# Fitting a minibinder to a DUF1579 domain-containing protein

The surface that our binder covered on its target, a DUF1579 domain-containing protein, was a stretch of strands and loops rich in aromatic side chains, with lysines and aspartates alongside. All the structures and binding changes we will look at were predicted by computation, and none was checked by measurement.

Here is the target: MRAWALALIGAASIGTSGVARAEDPPPAPIPASVKALEGCWRGTGEVMGKPVEMVLTVRPAGLGTLITVDADSRAKADPADRYAAHLVLAGRGPAPKDGPATGVSGFWADSFGGDFTAVGKGEAVPGGFDVTYPYPDAAFVNRWRLDGGKLSWTIVAQSGGKDAPFAAYALIRAACPAKLG

And here is the starting binder, 74 residues long: DDDDDDDEEEELKEALRKFLKKFGIDEETIEEVVEAFSEARKKKGKKIRLFDVARFLVLFLKTKNLPDFLKAVR

Here is the predicted structure of the unmutated complex.
Amino acid sequence: MRAWALALIGAASIGTSGVARAEDPPPAPIPASVKALEGCWRGTGEVMGKPVEMVLTVRPAGLGTLITVDADSRAKADPADRYAAHLVLAGRGPAPKDGPATGVSGFWADSFGGDFTAVGKGEAVPGGFDVTYPYPDAAFVNRWRLDGGKLSWTIVAQSGGKDAPFAAYALIRAACPAKLG
Amino acid sequence: DDDDDDDEEEELKEALRKFLKKFGIDEETIEEVVEAFSEARKKKGKKIRLFDVARFLVLFLKTKNLPDFLKAVR
């Protein structure tokens, strides 16, 4: 704890008279391309080169400060072979003074288990946004791209200066389930 | 069909090998990773499924160390 006592004594001193800043900045705004994911999506893709089906349910959460993504996937070769993920996406940092919000924070939890949870950071880009989830010597780069009613979501694993496509999904808007089972 | 299940498992192990090759991981390490995965599933009497392979790959990349990985899968 920096002694505000130092600041008190030194503050009486000279500090800077310009330190009157707000203590309660608003929550970081969610970039528009992240909010554009809201709703439901379905389609197909690949994981490690093998075909899968994917369904996404994307909702506002956290009193409007977050978006949640529930992903449900199945291997086409064996529908009992399932994967599920729950992602949180949010804004990160203030919007630029003269531009839209760009910063993205991410959280990833999935059916691989709690030891695989990850915190990610990213940015809005033309047509979508990216979020990278780091490990010590590897990273999983997620690229989300929206084009009309189409959504492309790709995941590239990076390690040792090399990239390998891990997963890719091609999705379209779909009706949301009447209720979650 | 039981014979088809064995073929499917071999295809999934091959997918793991191909993925690891894209990272430039040497063949000896690749085979050790694949064998460790196969042995762990076999000991538990469980089939090899795509999302098991994917989880295993992520675990390997997460640990970045072959001995630590082997300890974690046992």
């Amino acid at each position: 704890m920096r002694a505000w006592a130092l600041a008190l004594i030194g503050a009486a001193s000279i500090g800077t008279s310009g330190v009157a800043r707000a203590e309660d900045p608003p929550p970081a705004p969610i970039p528009a391309s992240v909010k554009a994911l809201e709703g439901c999506w379905r389609g197909t893709g690949e994981v490690m080169g093998k075909p899968v089906e994917m369904v996404l349910t994307v909702r506002p959460a956290g009193l409007g400060t977050l978006i949640t993504v529930d992903a449900d996937s199945r291997a086409k070769a064996d529908p009992a072979d399932r994967y599920a993920a729950h992602l949180v996406l949010a804004g990160r940092g203030p919007a630029p003074k003269d531009g839209p919000a760009t910063g993205v924070s991410g959280f990833w939890a999935d059916s691989f288990g709690g030891d695989f949870t990850a915190v990610g950071k990213g940015e809005a880009v033309p047509g979508g946004f990216d979020v990278t989830y780091p490990y010590p010597d590897a990273a999983f780069v997620n690229r989300w791209r929206l084009d009309g009613g189409k959504l492309s979501w790709t995941i590239v694993a990076q390690s040792g200066g090399k990239d390998a496509p891990f997963a890719a999904y091609a999705l379209i808007r779909a009706a949301c389930p009447a209720k979650l089972g | 069909d039981d014979d088809d299940d064995d073929d499917e498992e071999e295809e999934l192990k091959e997918a793991l090998r191909k993925f690891l090759k894209k990272f430039g991981i040497d063949e000896e390490t690749i085979e050790e990773v694949v064998e460790a995965f196969s042995e762990a599933r076999k000991k538990k009497g469980k089939k090899i499924r795509l999302f098991d392979v994917a989880r295993f790959l992520v675990l390997f990349l997460k640990t970045k160390n072959l001995p630590d990985f082997l300890k974690a899968v046992r």

The binder's third helix lay against target Tyr83, Phe112, Phe116, Tyr135, Phe140 and Phe166. Its first helix reached from target Lys50 and Met48 to the strand residues Ala157 through Ala164. Each variant was built on the best design so far and compared with it.

## 1. R49K+F51M+V53Y

The R49K+F51M+V53Y variant showed reduced predicted binding. In the loop before helix 3, Lys49 kept the salt bridge to target Asp78. Met51, however, held only target Asp81 and Tyr83, where the phenylalanine had also reached Val47, Ser73, Arg74 and Arg82, and Tyr53 merely grazed target Met48. Thinner packing was the likely cost, and the starting design stayed.

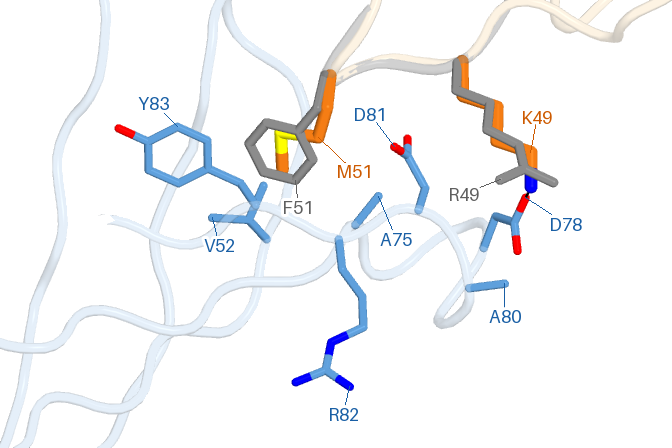
F51M and R49K near target Asp78, Asp81 and Tyr83, with old side chains gray, new ones orange and target residues blue. Each close-up shows one of several predicted models, with close polar atoms joined by dashes; the text goes by what most predictions agree on, which may be fewer bonds.

## 2. K22F+R49T+A54M+K64R

Once K22F+R49T+A54M+K64R was introduced, the modelled interaction strengthened. In helix 1, Lys22 had touched only target Ala164, whereas Phe22 spread across Ala157 to Ser159 and Lys162 to Ala164. Met54 added target Tyr83. In the loops, Thr49 traded the salt bridge with target Asp78 for a hydrogen bond to Asp81, and Arg64 bonded to the target backbone at Pro136 and Asp137. Burying more surface plausibly helped, though no mutation was isolated. All four were carried forward.

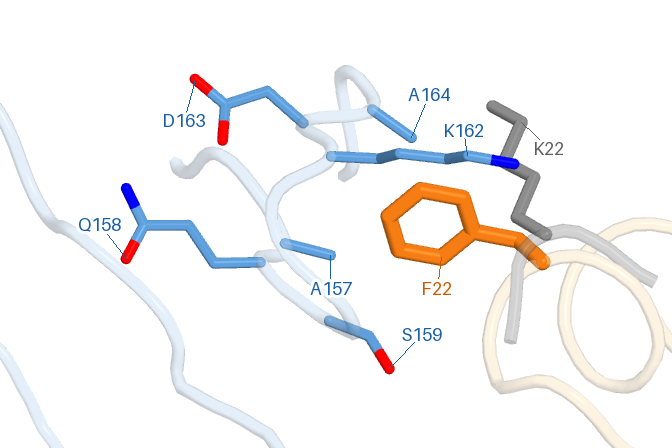
K22F beside target Ala157, Ser159 and Ala164, with the old binder laid onto the new pose.

## 3. L50A+F51M+L59E+K62L

With L50A+F51M+L59E+K62L made, the binder was expected to bind worse. Along helix 3, Ala50 let go of target Val47 and Ala75, Met51 again covered less than the ring, and Leu62 could not hydrogen-bond to the backbone of target Asp115. Glu59 still met target Phe116, probably a poor partner for a carboxylate.

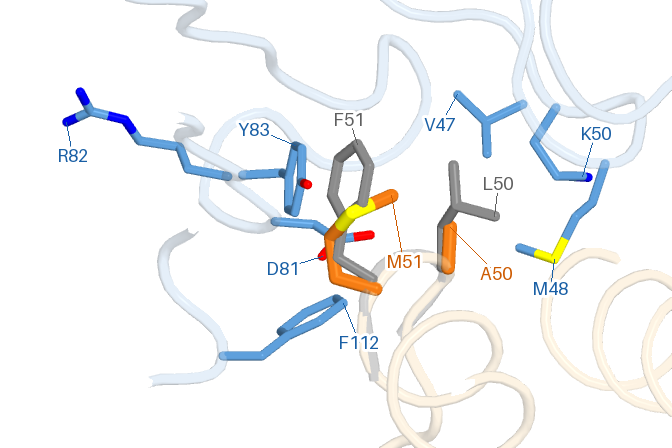
F51M and L50A near target Val47, Lys50, Asp81 and Tyr83.

## 4. F22V+M54P+R55K+V58K

The F22V+M54P+R55K+V58K variant showed weaker computed binding. Val22 reached only target Ala164, and Pro54 lost target Tyr83 while gaining Val47 and Met48. Lys55 kept the arginine's neighbors. Lys58 touched more target aromatics than valine had, but burying its charge may have been costly, as may placing proline within helix 3.

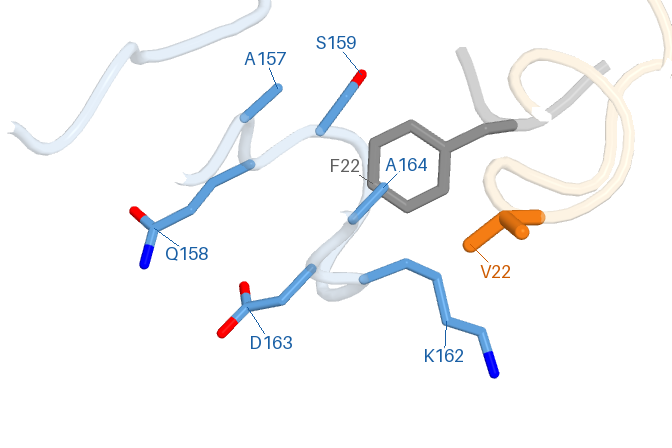
F22V beside target Ala157, Ser159 and Ala164.

## 5. F19R+F22L+L59I

Once F19R+F22L+L59I went in, the predicted interaction weakened sharply. Arg19 hydrogen-bonded to the backbone of target Pro165 but lost Phe166, and Leu22 retained only target Ala164. Ile59 stayed against target Phe116, so the loss of two rings from helix 1 seemed the likelier cause.

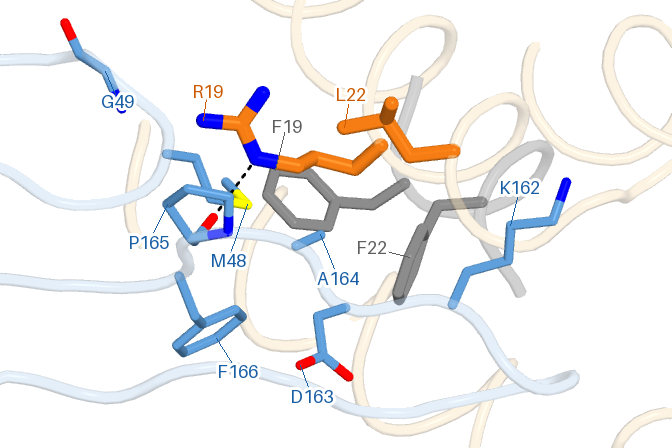
F22L and F19R near target Met48, Ala164, Pro165 and Phe166.

## 6. E11Q+L16V+F22L+M54I

With E11Q+L16V+F22L+M54I, the binder was predicted to bind less well. Gln11 turned a salt bridge with target Lys50 into a hydrogen bond, while position 16 still only brushed target Met48. Leu22 again fell back to target Ala164, and the branched Ile54 gained target Val47 but lost Tyr83 and Phe166. Several losses may have added up.

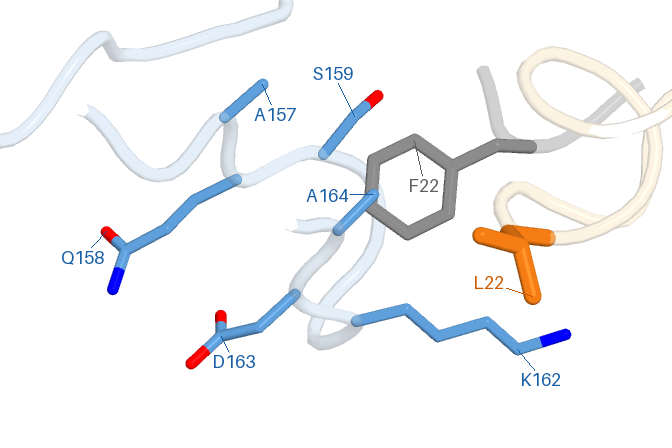
F22L beside target Ala157, Lys162 and Ala164.

## 7. L16V+L50F+V53W+R64Y

The L16V+L50F+V53W+R64Y variant showed greatly reduced binding in the prediction. Val53 had rested on target Met48, but Trp53 found no lasting partner, perhaps being too bulky to fit. Phe50 exchanged target Ala75 for Met48, and Tyr64 touched target Asp137 without the arginine's backbone hydrogen bonds. Val16 remained marginal.

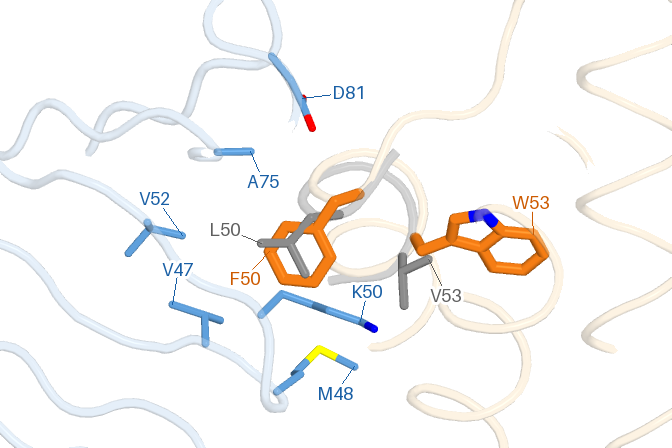
L50F and V53W near target Val47, Met48, Lys50 and Ala75.

## 8. T49K+M54W+L59W

Once T49K+M54W+L59W was introduced, the computed interaction persisted about as before. Lys49 lost the hydrogen bond to target Asp81, Trp54 added target Val47 to the methionine's contacts, and Trp59 stayed on target Phe116. There seemed to be room for large rings, although gains and losses may have cancelled. Variant 2 remained the best design so far.

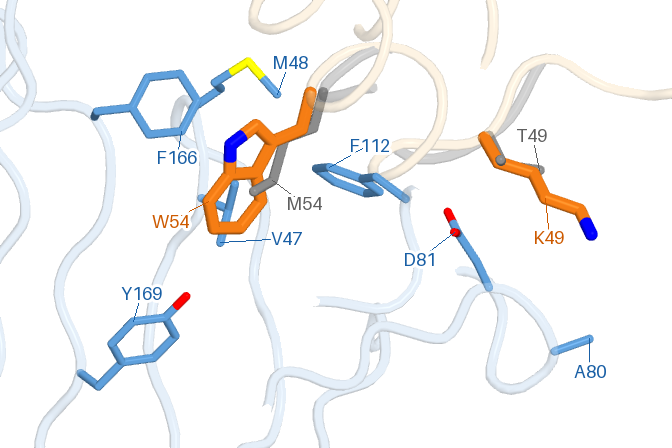
M54W and T49K near target Val47, Asp81, Phe112 and Phe166.

## 9. A15I+V58L+V73I

With A15I+V58L+V73I made, the binder was expected to bind better. In helix 1, Ala15 had scarcely reached target Met48, while Ile15 settled against both Met48 and Lys50. In helix 3, Leu58 kept target Phe116 and Tyr135 and added Phe112 and Phe140. Notice that lysine had reached those rings too, but leucine brought no charge to bury. Ile73, in helix 4, stayed off the interface. Fuller nonpolar packing probably explained the gain, and this became the best design so far.

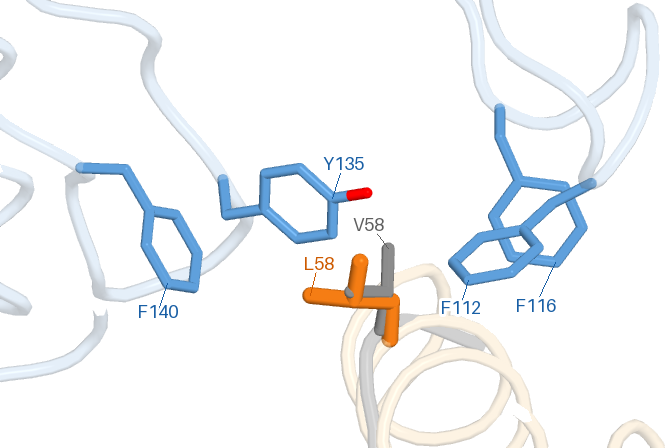
V58L among target Phe112, Phe116, Tyr135 and Phe140.

## 10. F19L+F22H+L50Y+V53W

The F19L+F22H+L50Y+V53W variant showed much weaker predicted binding. Leu19 lost target Phe166, His22 covered less of the target strands, and Trp53 again left target Met48. Both His22 and Tyr50 made new hydrogen bonds to the target backbone, which apparently could not repay the lost packing.

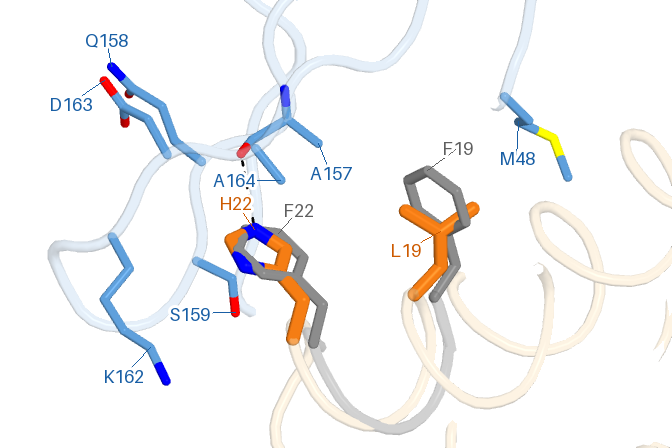
F22H and F19L near target Met48, Ala157 and Ala164.

## 11. D7E+F22A+R64G+A72L

Once D7E+F22A+R64G+A72L went in, the modelled interaction weakened. Ala22 only skimmed target Ser159 and Ala164, and Gly64 had no side chain to bond with target Pro136 and Asp137. Binder positions 7 and 72 made no stable contact before or after, which pointed toward the two truncations.

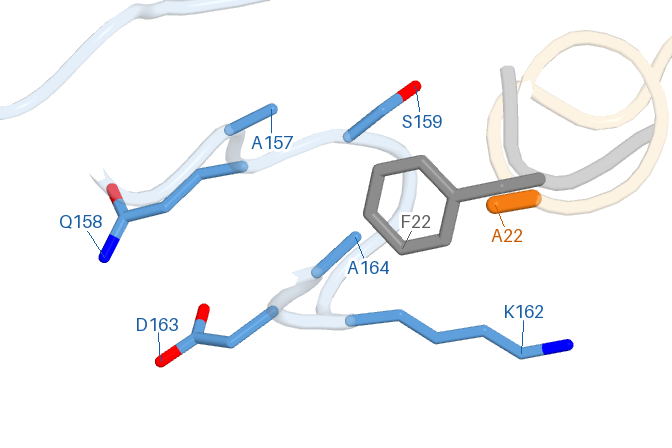
F22A beside target Ala157, Ser159 and Ala164.

## 12. F19Y+E28K+R55K

With F19Y+E28K+R55K, the binder was predicted to bind about equally well. Tyr19 kept a ring against target Met48 and Phe166 and added a hydrogen bond to the Pro165 backbone, which may only have repaid the cost of removing water from its hydroxyl. Lys55 still lay on target Phe112 and Phe116, and Lys28, in helix 2, was outside the interface. None was kept.

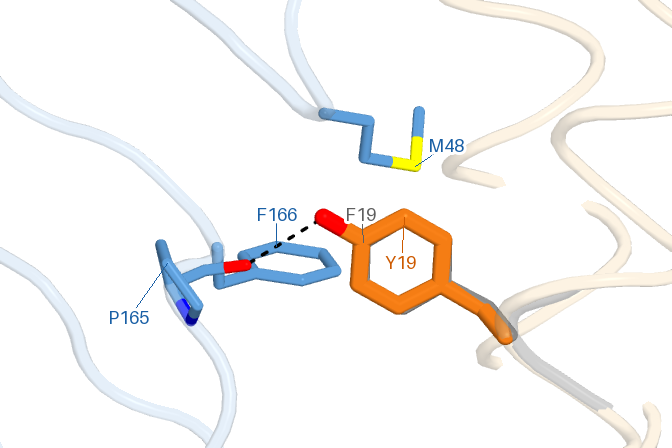
F19Y beside target Met48, Pro165 and Phe166.

## 13. F19Y+F60Y+K62R

The F19Y+F60Y+K62R variant showed essentially unchanged computed binding. Tyr19 behaved as before, and Tyr60 did not engage the target. Arg62 kept the lysine's contacts and added hydrogen bonds to target Tyr135 and the Thr117 backbone. Extra polar contacts again brought no clear benefit, perhaps because water competed for them.

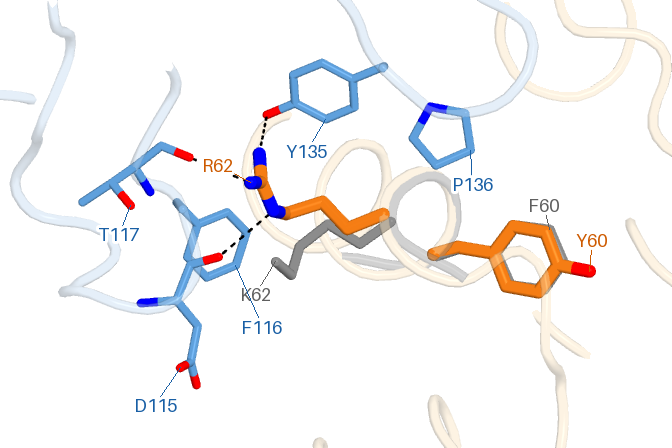
K62R and F60Y, shown with target Asp115, Phe116, Thr117 and Tyr135.

## 14. I15L+F22Y+F51W+L57V

Once I15L+F22Y+F51W+L57V was introduced, the predicted interaction weakened greatly. Leu15 kept its partners, but Val57 lost target Phe166, and binder Glu8 lost its salt bridge to target Lys50. Tyr22 gained backbone hydrogen bonds while releasing target Gln158 and Asp163, and Trp51 exchanged target Arg74 for Val52, Ser73 and Phe112. The contacts alone did not explain so large a drop.

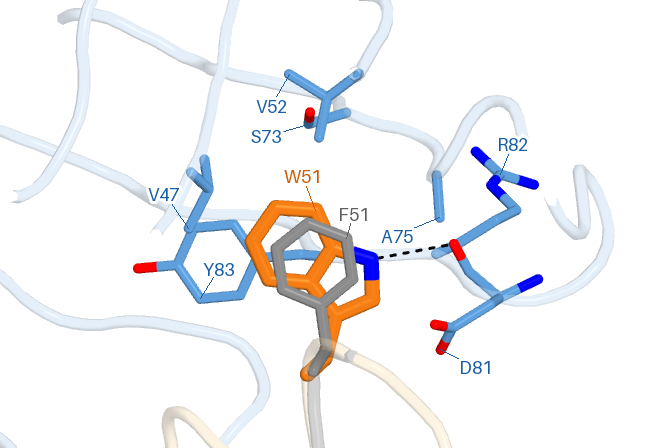
F51W among target Val47, Val52, Ser73 and Tyr83.

## 15. F19Y+R55K+P67G

With F19Y+R55K+P67G made, the binder was expected to bind about as well. Tyr19 repeated its bond to target Pro165, and position 67, in helix 4, stayed clear of the target. Lys55 preserved contact with target Phe112 and Phe116, suggesting that either long, positive side chain could lie along those rings.

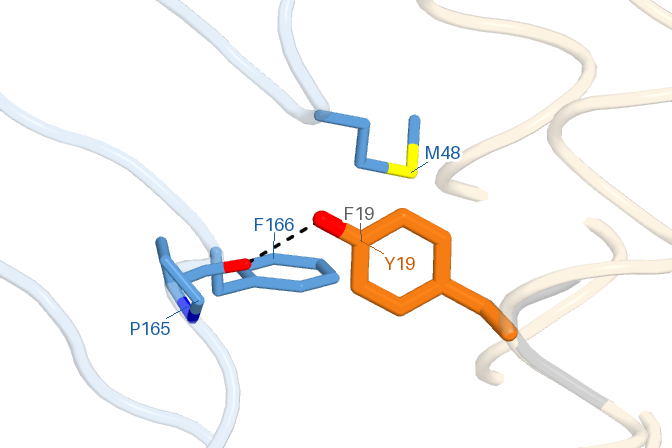
F19Y with target Met48, Pro165 and Phe166.

## 16. F19Y+A40D+R55K

The F19Y+A40D+R55K variant showed about the same modelled binding. Tyr19 and Lys55 made their now familiar contacts, while Asp40, in helix 2, made none that lasted. Seeing this result with different companions suggested that the pair was close to neutral. Variant 9 remained the best design so far.

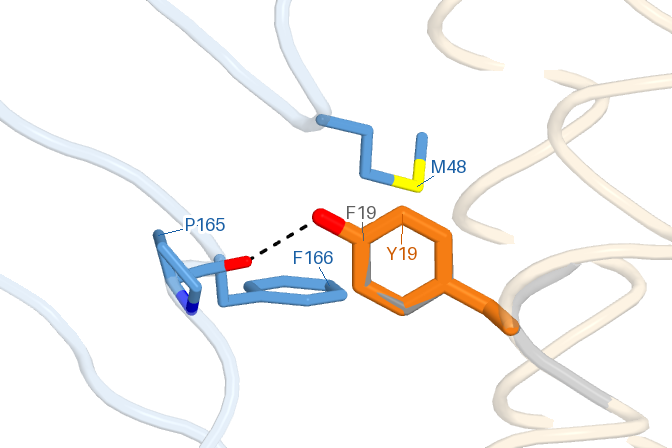
F19Y near target Met48, Pro165 and Phe166.

## 17. E11D+F22W+L50F+F51M

Once E11D+F22W+L50F+F51M went in, the computed interaction weakened. Trp22 covered the same target residues as phenylalanine, and Phe50 added target Val47 and Met48. But the shorter Asp11 no longer reached target Lys50, binder Glu8 and Lys47 also lost their salt bridges, and Met51 again held only target Asp81 and Tyr83. Those losses presumably outweighed the gains.

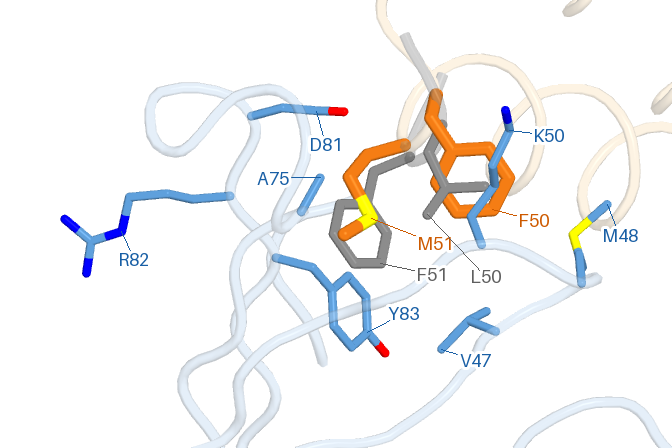
F51M and L50F near target Val47, Met48, Asp81 and Tyr83.

## What this target wants from a binder

The best design overall was variant 9, which carried A15I+K22F+R49T+A54M+V58L+K64R+V73I and was predicted to bind better than the start.

Here is its sequence: DDDDDDDEEEELKEILRKFLKFFGIDEETIEEVVEAFSEARKKKGKKITLFDVMRFLLLFLKTRNLPDFLKAIR

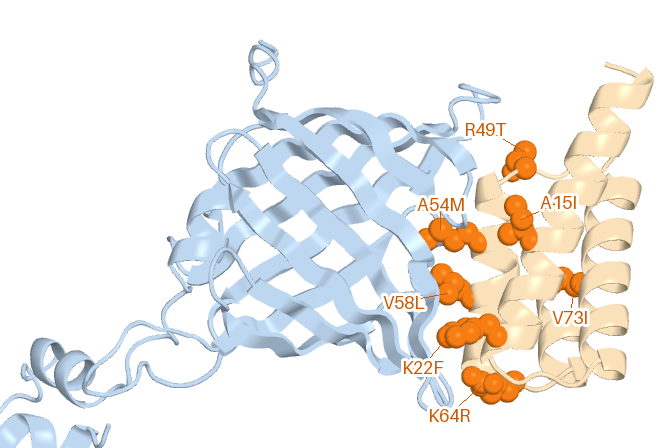
The whole final complex, with the target pale blue, the binder pale orange and side chains that differ from the start as orange spheres.

Because mutations always came in groups, what we take from each position is an inference. On binder helix 1, the predictions favored phenylalanine at 22 across the target strands, phenylalanine or tyrosine at 19 against target Met48 and Phe166, and isoleucine at 15 and glutamate at 11 beside target Lys50.

On helix 3, they favored phenylalanine at 51 against target Val47 and Tyr83, leucine at 50 and 57, and compact valine at 53. Methionine at 54, with tryptophan tolerated, and leucine at 58 suited the target's aromatic cluster. Around that core, the favored binder hydrogen-bonded to target loops through Thr49 and Arg64, and either lysine or arginine served at 55 and 62.

The predictions disfavored variants that removed the rings at 19, 22 or 51, put large rings at 50 or 53, or placed proline at 54 and a charge at 58. Other aromatics at 22 and 51 also appeared only in variants predicted to be weaker. Above all, they favored well-fitted nonpolar packing, and advised against trading it for extra hydrogen bonds.